The surface our nanobody covers belongs to a macro domain-containing protein. It is a helical face flanked by loops, with aromatic and aliphatic side chains lying among polar and acidic ones. Every structure and binding outcome here comes from computation, with no experiment behind it.

Here is the target: MSAKRDIFVFGSNLAGRHGGGAARFALDNHGAVYGQGIGLQGNSYGIPTKDFYIETLPLDIIEDHVCSFKAFARQHDELTFYVTPIGCGLAGYKRPQIRPMFADMPSNCRFAETWDEAD

And here is the starting nanobody: EVQLVESGGGVVQPGRSLRLSCAASGFTLRYFLVHWVRQAPGKGLEWIGNIAGPDNANYNPSLKSLVTISRDDSTNTLYLQMNSLRAEDTAIYYCARIHTYRGEIITDYPAYWGKGTLVTVSS

Here is the predicted structure of the unmutated complex.
């Protein structure tokens, strides 16, 4: 039986102020670290979708952070990543704007069921 | 092209202060986390800290009292102020757009590193 660690991938802000939505869920349930806005933290991974001022990042900047996430995931095949629809909650983007960024994700990444929910 | 260029290193006497600069180009610093990291001769990489916003800086606990990180968004430049320098602070100092966890450097791709600036603390 595989014992891979499951990693909850959530949309964050650069300040790591995990105060609501998926970020608060990660803080409460997956070991996210208050004050850490990017990357692996406990059994979670933050992909920034908002800046330090909690203002929505441009799509091209979010995509740059998604590329960094995919690179990280490729280096950590001992982990399984469950990717939520980052940027589609408080940041205000729609799933069709974000989903294409995750094209060609590593085989250890999965889309979470929350992608099936309406915007 | 993403580039990070450190400057301000040199030879300083123990007890003195030094301010290092990291000029970023090809990306906007405030949209990413860029870290200061150092490597003493014959040692591994040691994370110093980062800054996400004007009042949101994070430091290696062992260095917290000795360093201050700041950022000037208008010039896209990151700074490291070091005080009360000791011989053991002799190192190559890098700025890097990388990943960390609990104060330890975690490699992610793409990672972007400067070439480093040498600080030698010598009496």
């Amino acid at each position: 039986m595989s014992a891979k660690r499951d990693i909850f991938v959530f949309g964050s802000n650069l300040a790591g102020r995990h105060g609501g939505g998926a970020a608060r869920f990660a803080l409460d349930n997956h070991g996210a670290v208050y004050g850490q806005g990017i990357g692996l933290q406990g059994n979670s991974y933050g992909i920034p979708t908002k800046d330090f001022y909690i203002e929505t990042l441009p799509l091209d900047i979010i995509e740059d952070h998604v590329c960094s996430f995919k690179a990280f995931a490729r280096q950590h095949d001992e982990l399984t990543f469950y990717v939520t629809p980052i940027g589609c909650g408080l940041a205000g983007y729609k799933r069709p704007q974000i989903r294409p960024m995750f094209a060609d994700m590593p085989s250890n990444c999965r889309f979470a069921e929350t992608w099936d929910e309406a915007d | 092209e993403v580039q990070l260029v450190e400057s301000g290193g040199g030879v300083v006497q123990p007890g003195r202060s030094l301010r290092l600069s990291c000029a970023a180009s090809g990306f906007t610093l405030r949209y990413f986390l860029v870290h200061w990291v150092r490597q003493a001769p014959g040692k591994g990489l040691e994370w110093i800290g980062n800054i996400a916003g004007p009042d949101n800086a994070n430091y290696n606990p062992s260095l917290k009292s000795l360093v201050t990180i700041s950022r000037d968004d208008s010039t896209n430049t990151l700074y490291l102020q070091m005080n009360s320098l000791r011989a053991e602070d002799t190192a190559i100092y890098y700025c890097a757009r990388i990943h960390t966890y609990r104060g330890e450097i975690i490699t992610d791709y793409p990672a972007y590193w400067g070439k480093g600036t040498l600080v030698t603390v010598s009496s």

We number each chain sequentially, without an antibody scheme. At the start, the binder's CDR1 lies against target I61, D64 and H65 on the helix, and CDR2 meets target F52 in a loop. CDR3 stretches from the loop around target I38 to the helical A71 and F72. Each round mutates the best design so far, which we call the parent.

We begin with A52M/Y101V, which, judged against the parent, lowers predicted binding. In the parent, CDR2's A52 just grazes target L14, A15 and F52, while CDR3's Y101 rests on target Q41 and G42. Methionine may crowd the first site, or valine may fall short of the second, but the variant cannot be placed reliably enough to tell.

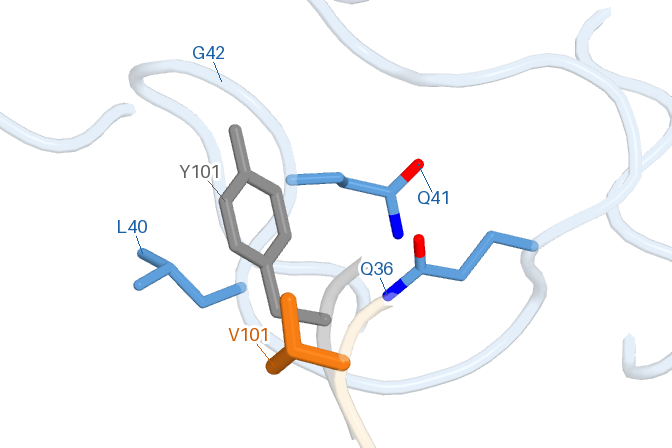
Y101V near target Q41 and G42, with the old side chain gray, the new one orange and target residues blue. Throughout, dashed lines are the polar contacts of just the one model drawn; only those that persist from model to model count as bonds in the text.

Next we evaluate A52L/T107M, which neither helps nor hurts modelled binding. Leucine settles against target F52, while CDR3 position 107 gives up its faint touch on target F72. There is apparently room for more than alanine at binder position 52, but we keep the parent.

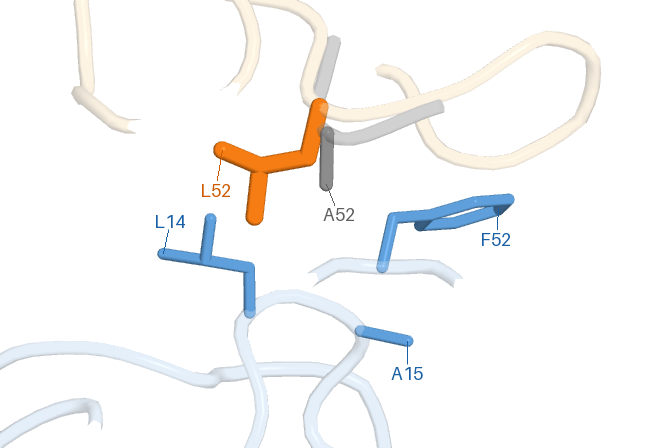
A52L beside target L14, A15 and F52.

Per the model, binding after F32D/D55S moves sharply downward. Binder F32 lies against target I61, D64 and H65, whereas D55 in CDR2 has no regular partner. No dependable pose emerges. My suspicion falls on the new aspartate, which removes a ring and would put negative charge beside target D64.

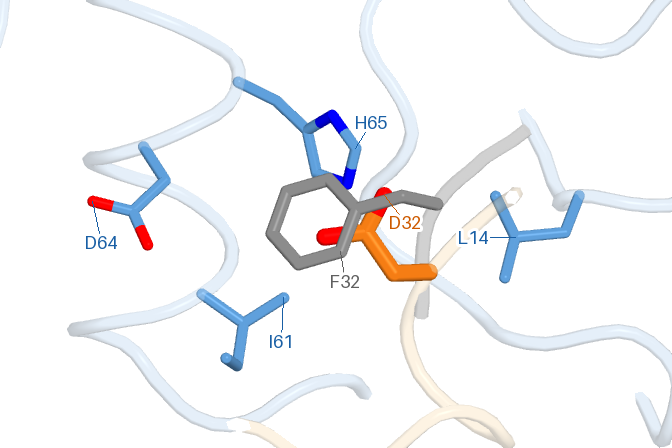
F32D among target I61, D64 and H65.

A quick look at G53Y/R97N/I106Y: it seems to hurt predicted binding badly. The parent's R97, in CDR3, forms a salt bridge with target D64, which neutral asparagine cannot replace. Binder G53 and I106 only brush target F52 and F72, respectively, and tyrosines might not fit there. With the variant's placement uncertain, we cannot divide the blame.

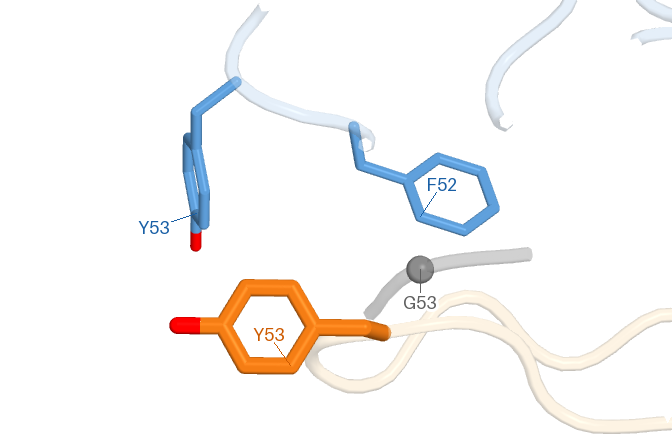
G53Y beside target F52 and Y53.

Compared with the parent, F32P greatly diminishes expected binding. This time a single mutation is responsible, and it leaves no convincing bound arrangement. Proline removes the ring that covers target I61, D64 and H65, and its constrained backbone may also distort CDR1.

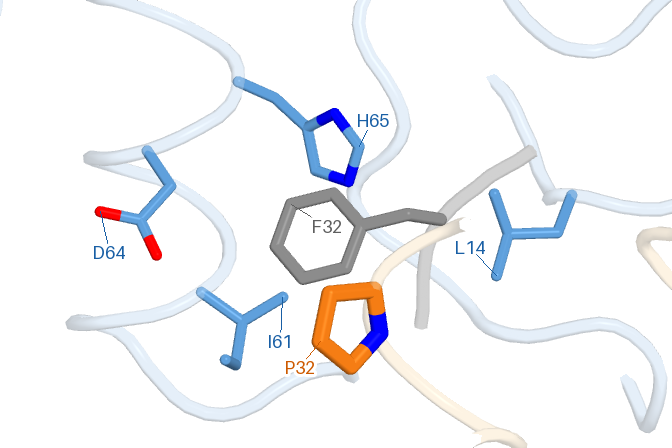
F32P facing target I61, D64 and H65.

We then assess Y31R/Y101P/Y109L, which severely hurts computed binding. Binder Y31 normally nestles against target L57, P58 and I61, with a backbone hydrogen bond to target H65. The other tyrosines meet target Q41, G42 and A71. The complex becomes uncertain, plausibly because aromatic packing disappears in several places at once.

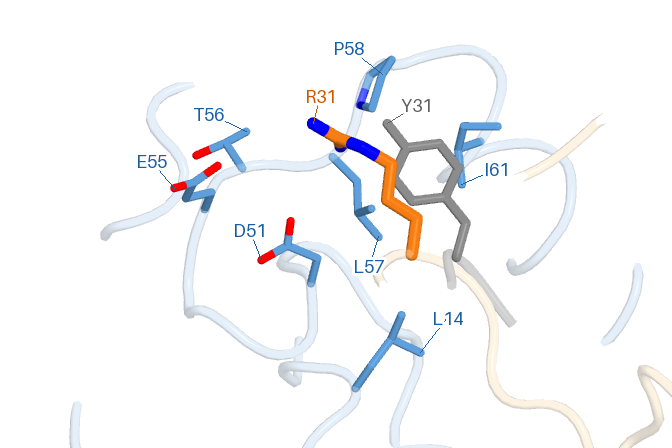
Y31R near target D51, L57, P58 and I61.

According to the model, F32H/G53S/T100I moves binding downward. Histidine offers target I61 a smaller, more polar ring, and serine adds a side chain near target F52. Binder T100 bonds to target Q36 through backbone, a contact isoleucine need not break. Without a trustworthy pose, the cause stays open.

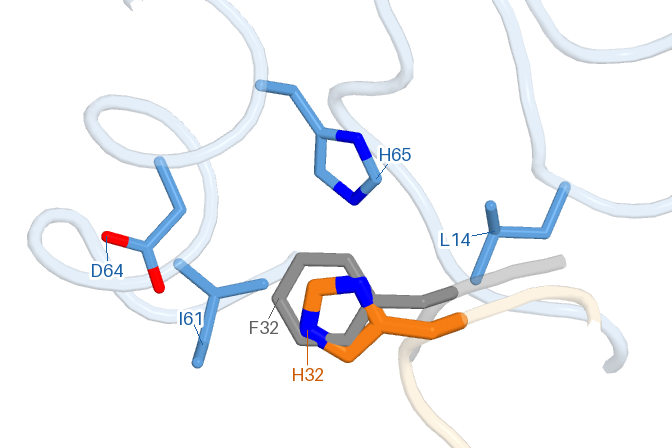
F32H alongside target I61, D64 and H65.

A quick pass on F32Y: it seems neutral for predicted binding. Tyrosine keeps the packing against target I61, D64 and H65 and adds a hydrogen bond to that aspartate. Elsewhere, binder D108 reaches target Q75, but binder H99 and T100 lose their contacts with target I38 and Q36. Gains and losses may cancel, and the parent stays.

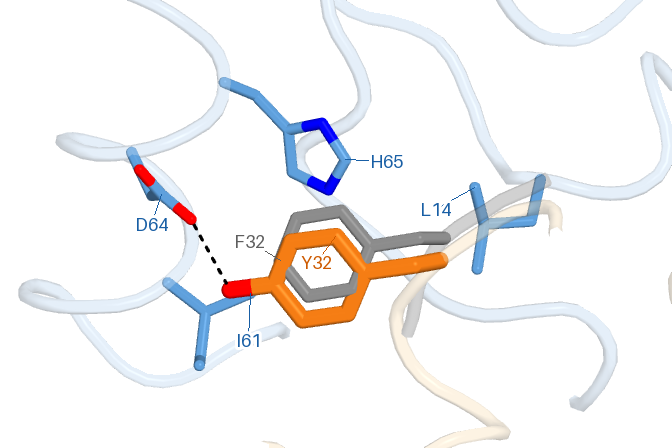
F32Y with target I61, D64 and H65.

Judged against the parent, R30L leaves modelled binding about the same. This CDR1 position trades a salt bridge with target D51 for packing against target D51 and Y53. Binder L33 and A52 take over from P54 on target F52, and binder N56 bonds to the backbone of target G35, while contacts with target Q36 and Q41 lapse. It looks like an even exchange, and we do not adopt it.

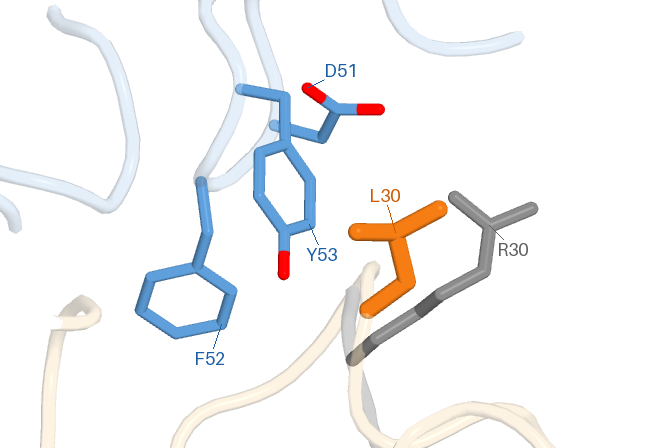
R30L beside target D51, F52 and Y53.

Now we evaluate G53W/P54M/R97H, which hurts predicted binding heavily. In the parent, CDR2's G53 and P54 sit by target F52, and R97 pairs with target D64. Bulky replacements could deform that glycine-proline stretch, and histidine, shorter and mostly neutral, is a poor substitute for arginine. Both are inferences, since the variant finds no reliable placement.

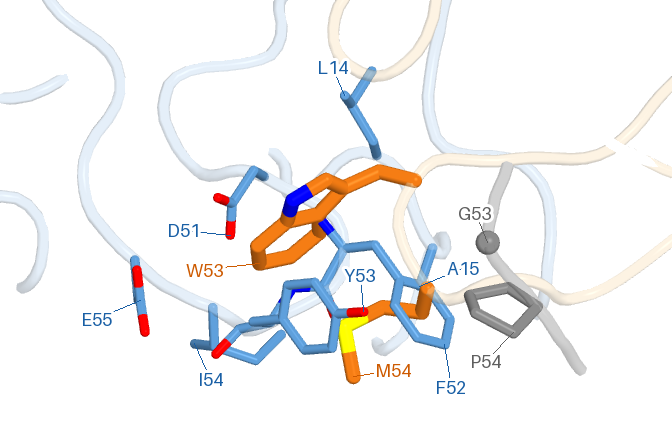
G53W/P54M laid onto the parent's pose, near target L14, A15, F52 and Y53.

In the model, binding after N56L/N58L/Y109D goes down. Binder N56 leans on target F52, N58 has no lasting contact, and Y109 lies against target A71. Aspartate may suit that nonpolar spot poorly, but we have no secure pose and cannot separate it from the CDR2 leucines.

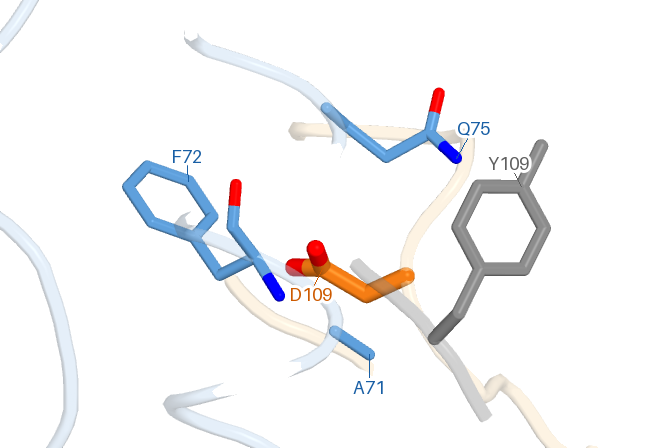
Y109D near target A71, F72 and Q75.

A quick look at R30L/F32Y/D108E: it seems to help predicted binding, and it becomes the parent. L30 rests on target Y53, Y32 hydrogen-bonds to target D64, and the longer E108 meets target Q75 instead of F72. The framework joins in, with binder R71 against target F52 and binder D73 bonding to target Y53, although the bond to target Q36 is lost. R30L and F32Y are each neutral alone, so the gain could come from D108E or from the combination.

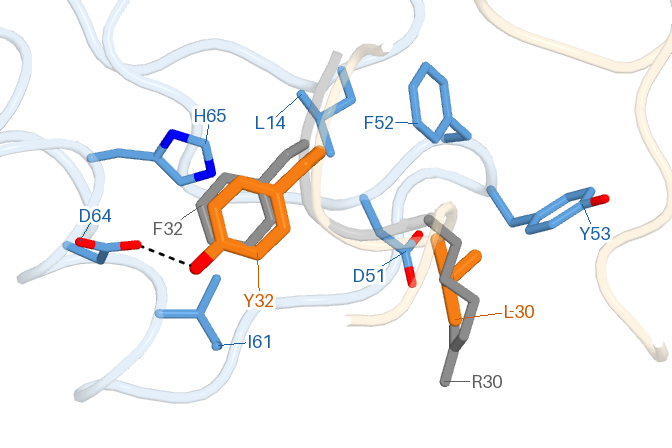
R30L and F32Y with target D51, Y53, I61, D64 and H65.

Against this new parent, N58V/Y101F gives weaker computed binding. Binder position 58 skims target G35 either way. At binder position 101, the ring without its hydroxyl keeps target L40 but loses Q41, and CDR1 contacts shift around target D51 and F52. Tyrosine's polar tip may suit this loop, though valine could share the blame.

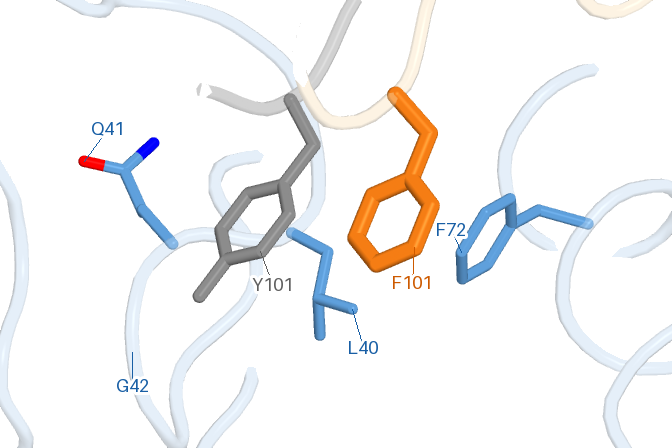
Y101F beside target L40, Q41 and G42.

We next test P54R/H99I, which hurts modelled binding. Proline sits against target Y53, which arginine hardly engages, while binder position 99 keeps its contact with target I38 as isoleucine. Losing proline's compact, rigid ring is a plausible cost, but the pair does not isolate it.

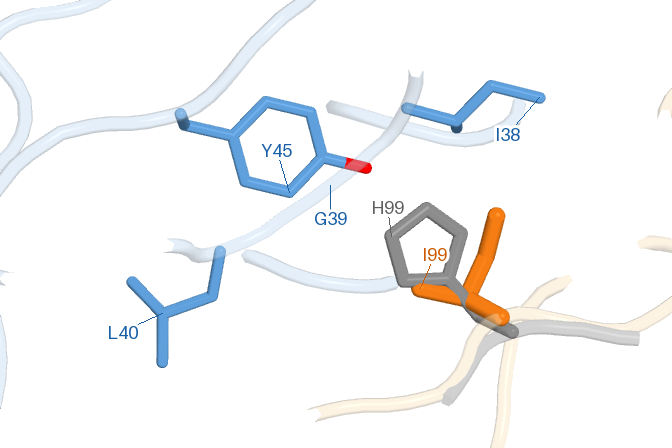
H99I near target I38, G39, L40 and Y45.

Per the model, binding after Y109P moves upward, and we carry it forward. Tyrosine, which in this parent lies against target S68, gives way to a proline that only grazes target A71. The neighbouring binder P110 now takes up the contact with S68. Proline may help by shaping CDR3, since it touches so little itself.

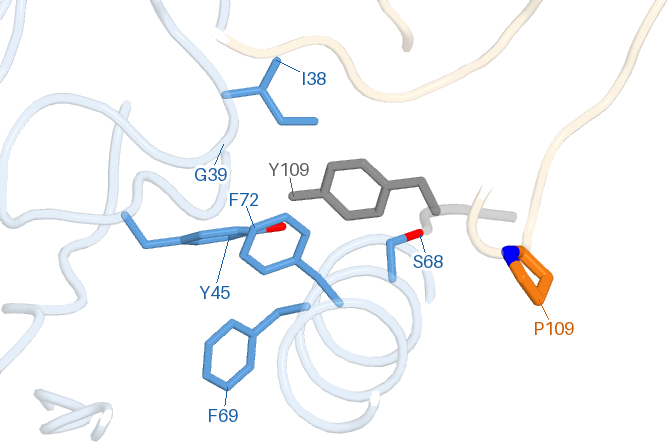
Y109P near target I38, S68 and F72.

A quick pass on T100I/P110D: it seems to improve predicted binding, and both mutations join the parent. I100 makes only glancing contact with target Q36. D110 stays against target S68 and adds a hydrogen bond, a natural pairing of carboxylate and hydroxyl. Farther away, binder L30 gains a backbone bond with target F52 and binder Y31 reaches target D51, while binder L33 and A52 leave F52 and binder E108 leaves target Q75. The serine bond is an attractive explanation, but neither mutation is tested alone.

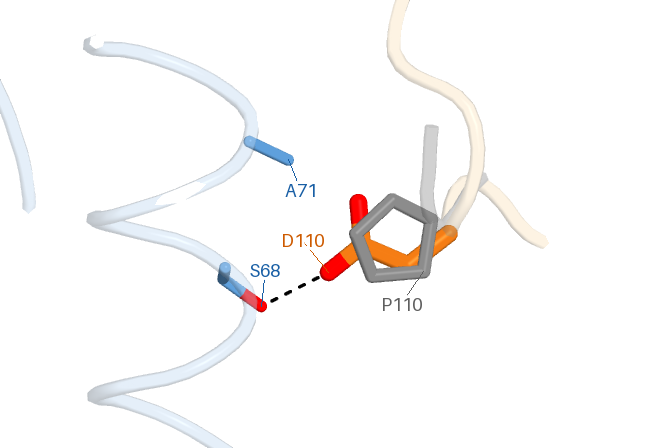
P110D beside target S68 and A71.

Judged against the parent, L30R diminishes expected binding, so leucine stays. Arginine recovers the salt bridge with target D51 but gives up the packing on target Y53 and the backbone bond with target F52. Binder Y31, N56 and R71 also lose contacts with target D51, G35 and F52, respectively. Since arginine and leucine tie in the starting design, leucine's advantage appears to depend on the surrounding interface.

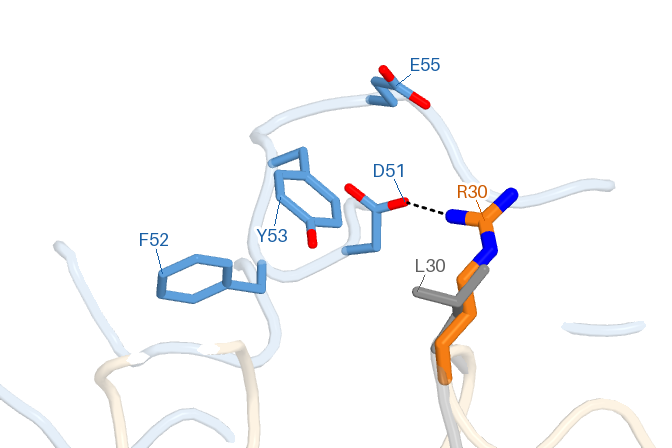
L30R with target D51, F52 and Y53.

The best design overall is therefore R30L/F32Y/T100I/D108E/Y109P/P110D. Its predicted binding is far better than the starting nanobody's, with moderate confidence in the modelled interface.

Here is its sequence: EVQLVESGGGVVQPGRSLRLSCAASGFTLLYYLVHWVRQAPGKGLEWIGNIAGPDNANYNPSLKSLVTISRDDSTNTLYLQMNSLRAEDTAIYYCARIHIYRGEIITEPDAYWGKGTLVTVSS

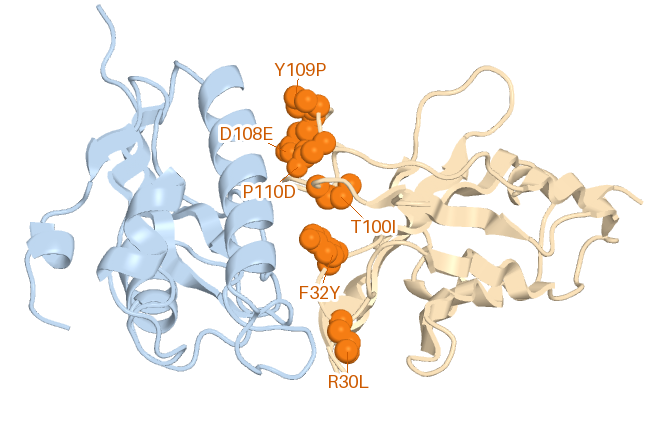
The whole final complex, with the target pale blue, the binder pale orange and side chains that differ from the start as orange spheres.

So what does this target want? On the helix, the predictions favor aromatic CDR1 residues: Y31 over target L57, P58 and I61, and tyrosine or phenylalanine at binder position 32 over target I61 and H65. Target D64 takes a hydrogen bond from binder Y32 and a salt bridge from binder R97. Farther along, they favor proline at binder position 109, finally against target A71 and Q75, with D110 offering a polar partner to target S68.

Around target F52 and Y53, the favored arrangement uses nonpolar L30 and P54 from the binder, supported by framework R71 and D73. Binder L33 and Y101 cover target I38 and L40.

The clearest things to avoid are proline at binder position 32 and, in the final setting, arginine at 30. More tentatively, because these mutations come in groups, the predictions favor keeping the binder's Y31, R97 and Y101, leaving G53 small, and keeping aspartate away from positions 32 and 109.